# Side-chain replacements in a minibinder against MsrB

A tryptophan, set in a loop of peptide methionine sulfoxide reductase MsrB, marked the site addressed by this 94-residue minibinder. MsrB is an enzyme that repairs oxidized methionine.

Target sequence: MTGTPSDTSSPDGTGPVAFSDDELRARLTPLQYEVTQRAGTERAFTGVYWNCHDEGTYRCVVCDAVLFSSDTKYDSGSGWPSFYDVCDPDAVEIRIDTSHGMVREEVVCARCGAHLGHRFPDGPRPTGQRYCMNSAALRLEPRSGDDADAH

Starting binder: MSNLELAKIINNYFLKKFGVEMDVEILRLALEGSKKFAKKQSGRPDSPELTEAEMKIIIRIILEVYDLDPKNPELSEKEINEIRKDLLEILKAQ

In silico complex, binder last:
Amino acid sequence: MTGTPSDTSSPDGTGPVAFSDDELRARLTPLQYEVTQRAGTERAFTGVYWNCHDEGTYRCVVCDAVLFSSDTKYDSGSGWPSFYDVCDPDAVEIRIDTSHGMVREEVVCARCGAHLGHRFPDGPRPTGQRYCMNSAALRLEPRSGDDADAH
Amino acid sequence: MSNLELAKIINNYFLKKFGVEMDVEILRLALEGSKKFAKKQSGRPDSPELTEAEMKIIIRIILEVYDLDPKNPELSEKEINEIRKDLLEILKAQ
Repeated sequence: MTGTPSDTSSPDGTGPVAFSDDELRARLTPLQYEVTQRAGTERAFTGVYWNCHDEGTYRCVVCDAVLFSSDTKYDSGSGWPSFYDVCDPDAVEIRIDTSHGMVREEVVCARCGAHLGHRFPDGPRPTGQRYCMNSAALRLEPRSGDDADAH
Repeated sequence: MSNLELAKIINNYFLKKFGVEMDVEILRLALEGSKKFAKKQSGRPDSPELTEAEMKIIIRIILEVYDLDPKNPELSEKEINEIRKDLLEILKAQ
């Protein structure tokens, strides 16, 4: 096993990245831009993934970082795609949001800073967490050739 | 009463109280999903009637749908409690 060291100056794109606003507006749909760059929330039950049960990997729509596995996705009844865990604790950054007179945890992509959604402590076992994500912040990479037998 | 008819009632409630249209189809889906979730939580998947505990679960999901839509006005704790009371009365009238 060979690990490539990860640092913020690496040319292989494993550290934090920044994109110009012009690049983002050219590449992202208006809804993707509103969600990821202006912390918008898509309307419940309108995204492409809230009722999706396809197997695969959910990546950041902005920077393609791996964020969630379909293995942790579950039906919360909320109208947004919900996951009980991230693929890697370092994949996201949790920020405290005290707006609206409530304490919420904002979830952002650790690599590019894209707003993804919010985390709540009402999820199922084993974590008790619900990562409530915007479909517009994610891109599902369908499982293909992956070793699904590994569980 | 059907989830569509109930959704229309709830949408009209939010429109009257806050000037916010929540979309009847969105509410119908939330009612369908939250009823299934509530019945699973209570261990009563085959019972057609809703208990007060099940109604409270449904109300929590409806409020979350409202709160996470950024177009909707921010709710105070007092407003949230008032909505809980009003929605419970709406659900009980079924």

All structures and outcomes were computed rather than measured, so every effect on binding should be read as a prediction. In the starting model, binder helix 2 rested on target Phe45, while helix 3 met Trp80 and nearby charged residues of the target.

## The central helices

Round 1 made the replacement V65A in helix 3, and predicted binding was essentially unchanged. Binder Val65 had rested against target Ala44, whereas alanine only grazed target Trp80. The valine contact appeared dispensable, but the starting design was retained.

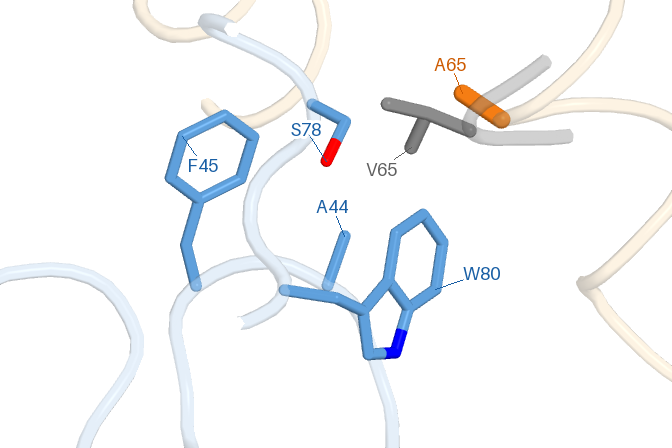
V65A with target Ala44, Phe45 and Trp80, showing the old side chain in gray, the new one in orange and target residues in blue. The close-ups each come from a single predicted structure, whose polar contacts are dashed; the description keeps to bonds found in a majority of the models.

In round 2, A30W was predicted to diminish binding sharply. Ala30 of helix 2 had sat against target Phe45, and the tryptophan variant could not be placed reliably. There was probably too little room for an indole ring.

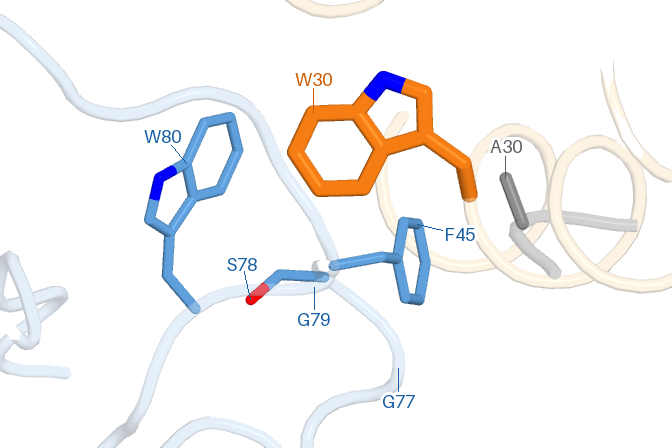
A30W beside target Phe45, Ser78 and Trp80.

Round 3 tested I61L, and the predicted effect was negative. Ile61 of helix 3 had only brushed target Ser76 and Gly77, yet leucine left the binding pose uncertain. Such light contacts did not explain the result, although side-chain branching may have mattered.

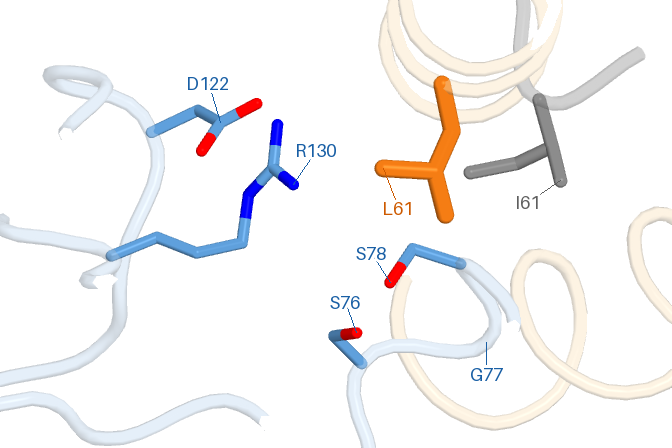
I61L near target Ser76, Gly77 and Ser78.

## The binder's loops and adjoining helices

With E74G in round 4, the modelled interface improved. Both glutamate and glycine at this binder loop position made only marginal contact with target His100, so the contacts offered no explanation. The variant became the best design so far, and Gly74 was carried forward.

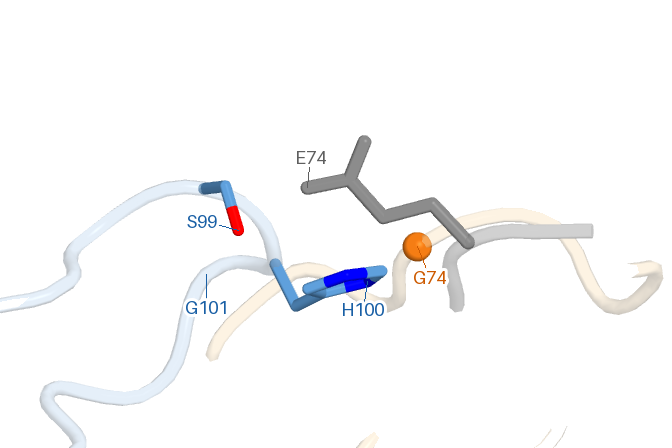
E74G next to target Ser99, His100 and Gly101.

Round 5 combined I26L and L75F, and the variant was expected to be a weaker binder. In helix 2, Leu26 kept the isoleucine's contact with target Phe45 and added Ala44. Binder Leu75 had skirted target His100, Gly101 and Met102, and phenylalanine no longer reached the last of these. Binder Arg60 also ceased to lie near the like-charged target Arg130. None of this clearly explained the decline, and neither replacement could be singled out.

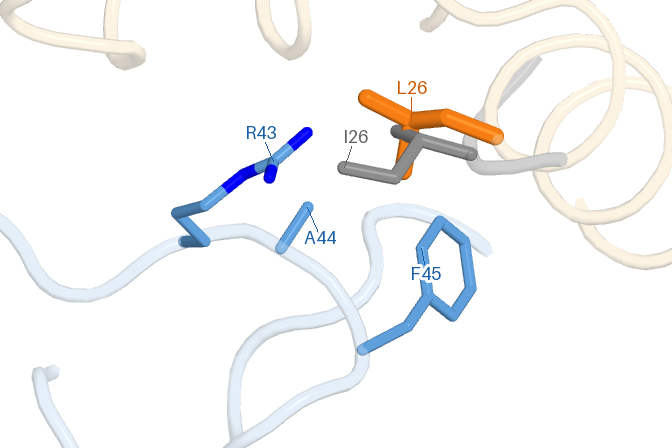
I26L with target Arg43, Ala44 and Phe45.

D23N, in round 6, was predicted to diminish binding. Asp23, in a binder loop, had formed a salt bridge with target Arg43, while asparagine made no lasting contact. The two side chains are similar in size, which pointed to the missing negative charge.

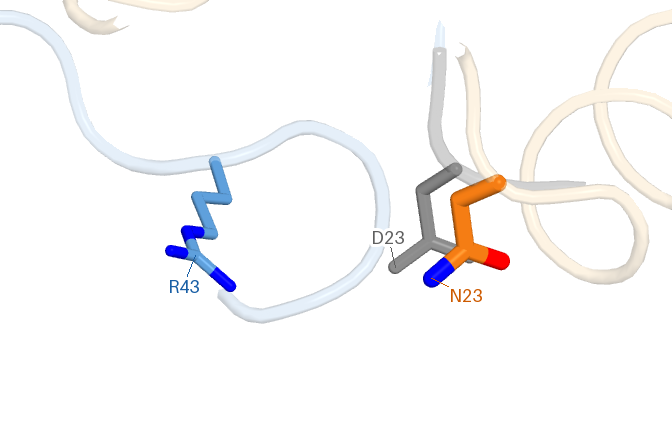
D23N and target Arg43.

## Around target Phe45 and Gly77

Round 7 introduced I61P, and the modelled interface deteriorated. In the best design so far, binder Ile61 leaned on target Ser78, and proline contacted both Gly77 and Ser78. Elsewhere, binder Phe37 gained contact with target Asp75, but binder Glu64 left target Phe120 and approached the like-charged Asp122. Proline lacks a backbone amide hydrogen and may have distorted helix 3.

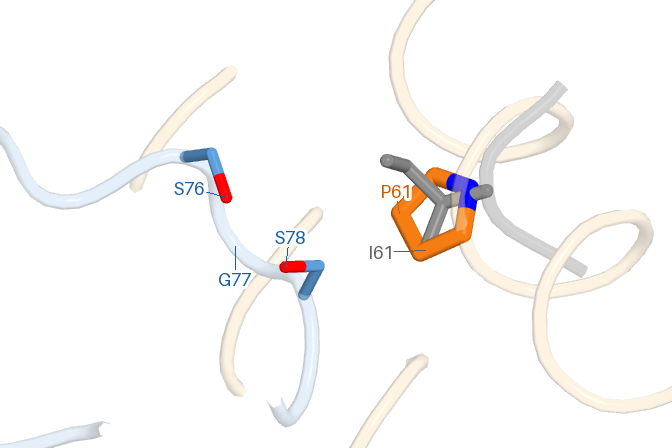
I61P alongside target Ser76, Gly77 and Ser78.

Round 8 paired G33P with L75V, and the predicted effect was strongly negative. Binder Gly33 had lightly touched target Gly77, and binder Leu75 the target loop from His100 to Met102. No dependable pose was found for the variant. Proline within helix 2 was a plausible cause, although the replacements were not tested separately.

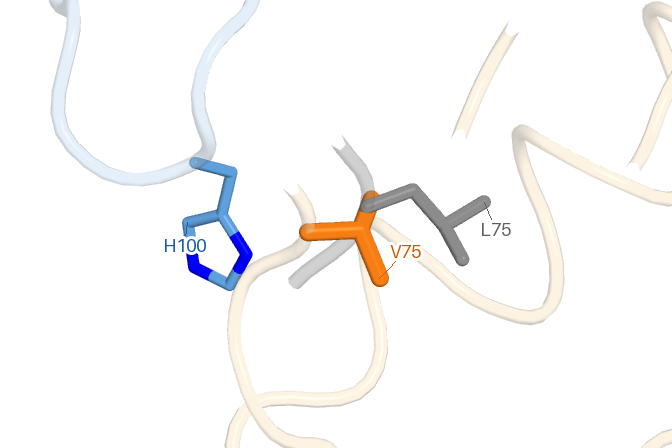
L75V near target His100.

The L29V variant of round 9 was expected to be a much weaker binder. Leu29 of helix 2 had lain against target Phe45, and with valine the binder's placement became uncertain. Valine is shorter and less suited to helices, so it may have failed to reach the ring or unsettled the helix.

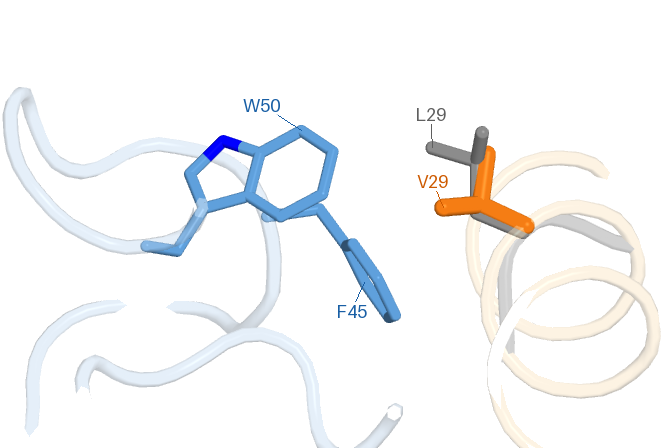
L29V, with the variant laid onto the earlier design's pose, near target Phe45 and Trp50.

In round 10, A30H was predicted to diminish binding severely. Binder Ala30 had fitted against target Phe45, whereas histidine gave no trustworthy pose. Together with the tryptophan result, this suggested a space too tight for a ring.

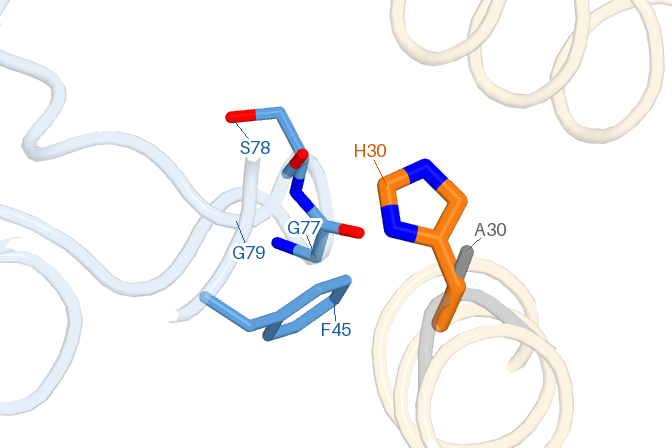
A30H beside target Phe45, Gly77 and Ser78.

## The end of helix 3 and the following loop

Round 11 combined V65A with L68S, and the pair was predicted to boost binding. Binder Val65, which by now contacted target Trp80, gave way to an alanine that scarcely reached it. Binder Ser68 preserved the leucine's contact with Trp80, added target Arg43 and formed a hydrogen bond to the backbone of target Ala44. Binder Ile80 also settled against target Gly101. Since V65A alone had been neutral in the starting design, the serine and its hydrogen bond were the likelier source of the gain. Both replacements were carried forward.

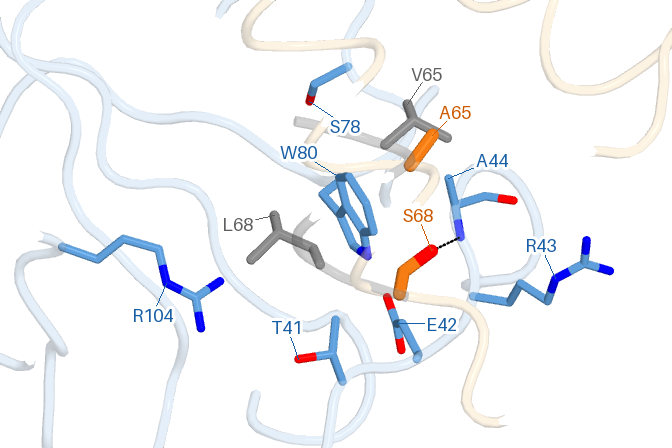
L68S and V65A with target Arg43, Ala44 and Trp80.

Round 12 restored the binder's loop glutamate with G74E, and the predicted effect was neutral. Neither residue held a steady contact with the target. Binder Leu29 and Ile61 gained contacts with target Trp50 and Gly77, respectively, while binder Gln41, Glu64 and Ile80 lost theirs with target Gly123, Phe120 and Gly101. Gly74 was kept, though its earlier advantage seemed to depend on the surrounding sequence.

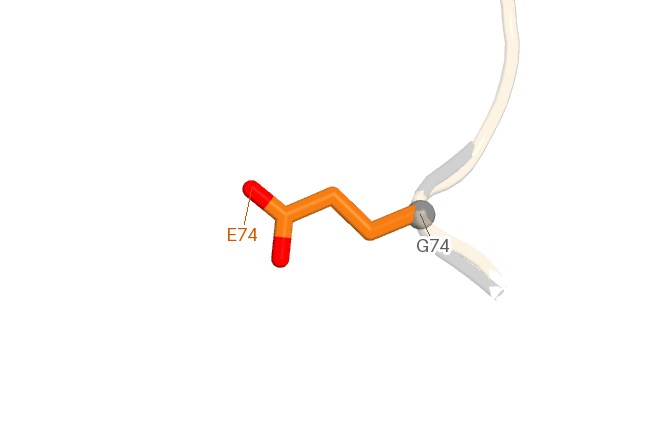
G74E, with the old binder laid onto the new pose and no target residue close enough to draw.

With S68V in round 13, the modelled interface deteriorated greatly. Binder Val68 touched target Thr41 and Trp80 but lacked the serine's contact with Arg43 and its hydrogen bond to Ala44. The salt bridge from binder Asp69 to target Arg43 also disappeared. As with the original leucine, nonpolar contact appeared to be worth less here than a small hydroxyl able to pair with the target backbone.

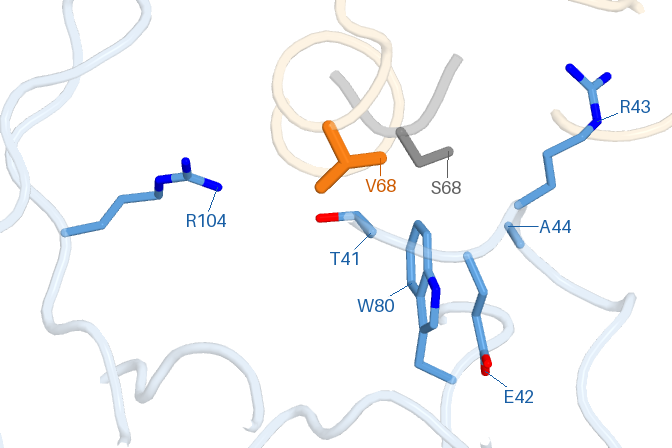
S68V among target Thr41, Arg43, Ala44 and Trp80.

## The helix faces from target Asp122 to Phe45

Round 14 tested I57Y, which was predicted to boost binding substantially. Ile57 of helix 3 had hardly reached target Asp122. Tyrosine lay against that residue and formed a hydrogen bond to the backbone of target Ser76, while binder Phe37 gained contact with target Pro124. The long, hydroxyl-tipped side chain probably helped by bridging two target loops. This variant became the best design so far.

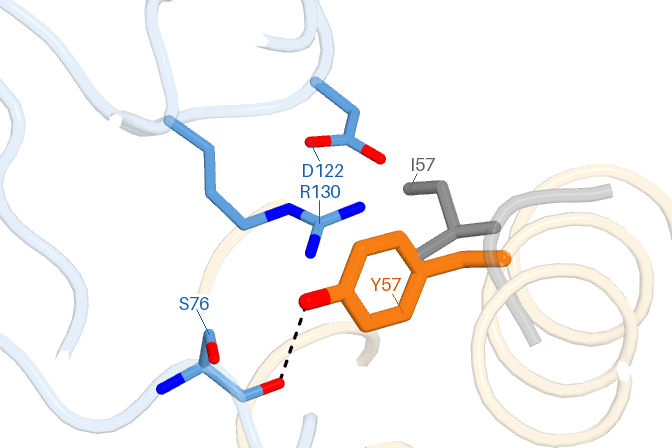
I57Y with target Ser76, Asp122 and Arg130.

E64M, in round 15, left predicted binding about level. Methionine kept the contacts of binder Glu64 with target Trp80 and Phe120 but gave up its salt bridge to Arg130. Meanwhile, binder Asp23 regained its salt bridge with target Arg43. That may have compensated, or packing may have mattered more than charge at position 64. Glu64 was retained.

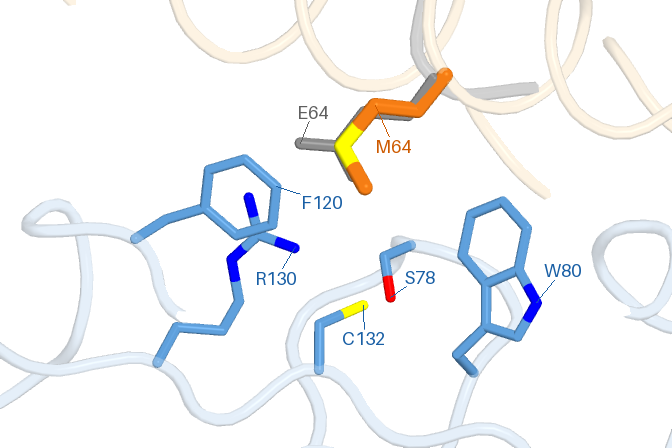
E64M near target Trp80, Phe120 and Arg130.

Round 16 brought together L29F and L75Y, and the predicted effect was negative. Binder Phe29 contacted target Phe45, as leucine had. Binder Leu75 had no persistent contact by this stage, whereas Tyr75 formed a backbone-to-backbone hydrogen bond with target Gly101. Binder Asp69, however, lost its packing against target Arg43. That loss may have contributed, but the decline could not be assigned to either replacement.

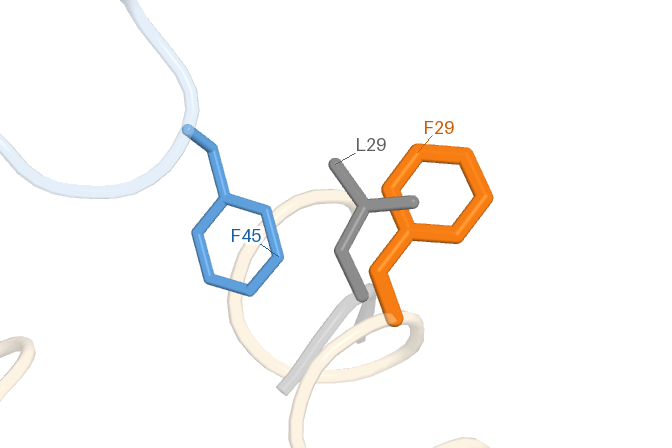
L29F and target Phe45.

In round 17, F37K with A65L was expected to give a weaker binder. Phe37 of helix 2 had spanned target Tyr74, Ser76, Gly123 and Pro124, and lysine kept only Tyr74 and Ser76. Binder Leu65 pressed against target Trp80, which alanine had merely grazed. Binder Arg60 and Ser68 gained contacts with target Phe120 and Thr41, respectively, but Ser68 lost its hydrogen bond to Ala44, and both Ser68 and Asp69 lost packing against target Arg43. Removal of the ring, added bulk near Ser68, or both could have been responsible.

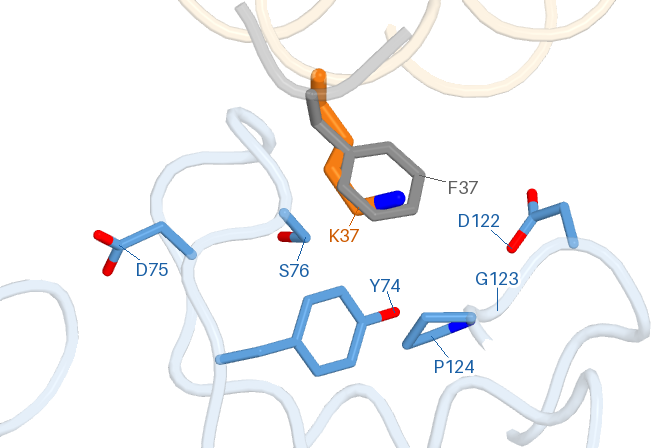
F37K with target Tyr74, Ser76, Gly123 and Pro124.

## The whole interface

The best design overall came from round 14 and carried I57Y, V65A, L68S and E74G. Its interface was modelled with confidence, and it was expected to be a much stronger binder than the starting design.

Final binder: MSNLELAKIINNYFLKKFGVEMDVEILRLALEGSKKFAKKQSGRPDSPELTEAEMKYIIRIILEAYDSDPKNPGLSEKEINEIRKDLLEILKAQ

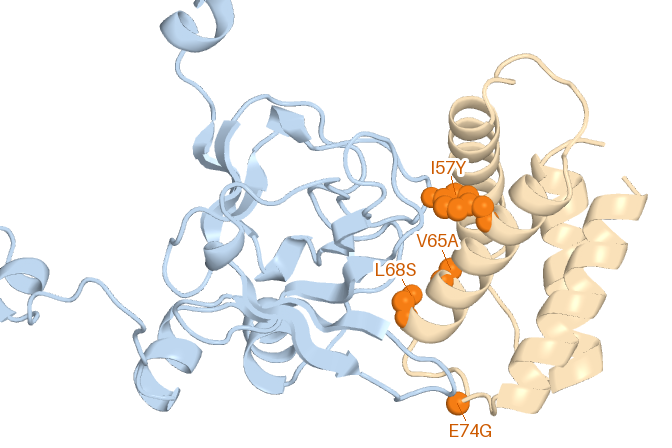
The final complex, with the target in pale blue, the binder in pale orange and side chains that differ from the start as orange spheres.

The predictions favored a nonpolar face on helix 2, with Ile26, Leu29 and a small Ala30 against target Phe45, and aromatic Phe37 between target Tyr74 and Pro124. On helix 3 they favored hydroxyl side chains that reached the target backbone: a long Tyr57 for Ser76 and a short Ser68 for Ala44. Isoleucine was preferred to leucine or proline at binder position 61. Near target Trp80, binder position 64 accepted glutamate or methionine, and position 65 alanine or valine.

Complementary charges completed the modelled interface, with binder Arg60 opposite target Asp122 and binder Asp69 opposite target Arg43. Aspartate was also favored over asparagine at binder position 23, although its salt bridge was not present in every model. The predictions argued most strongly against rings at position 30 and valine at 29 or 68, and both variants with a new proline inside a helix fared poorly.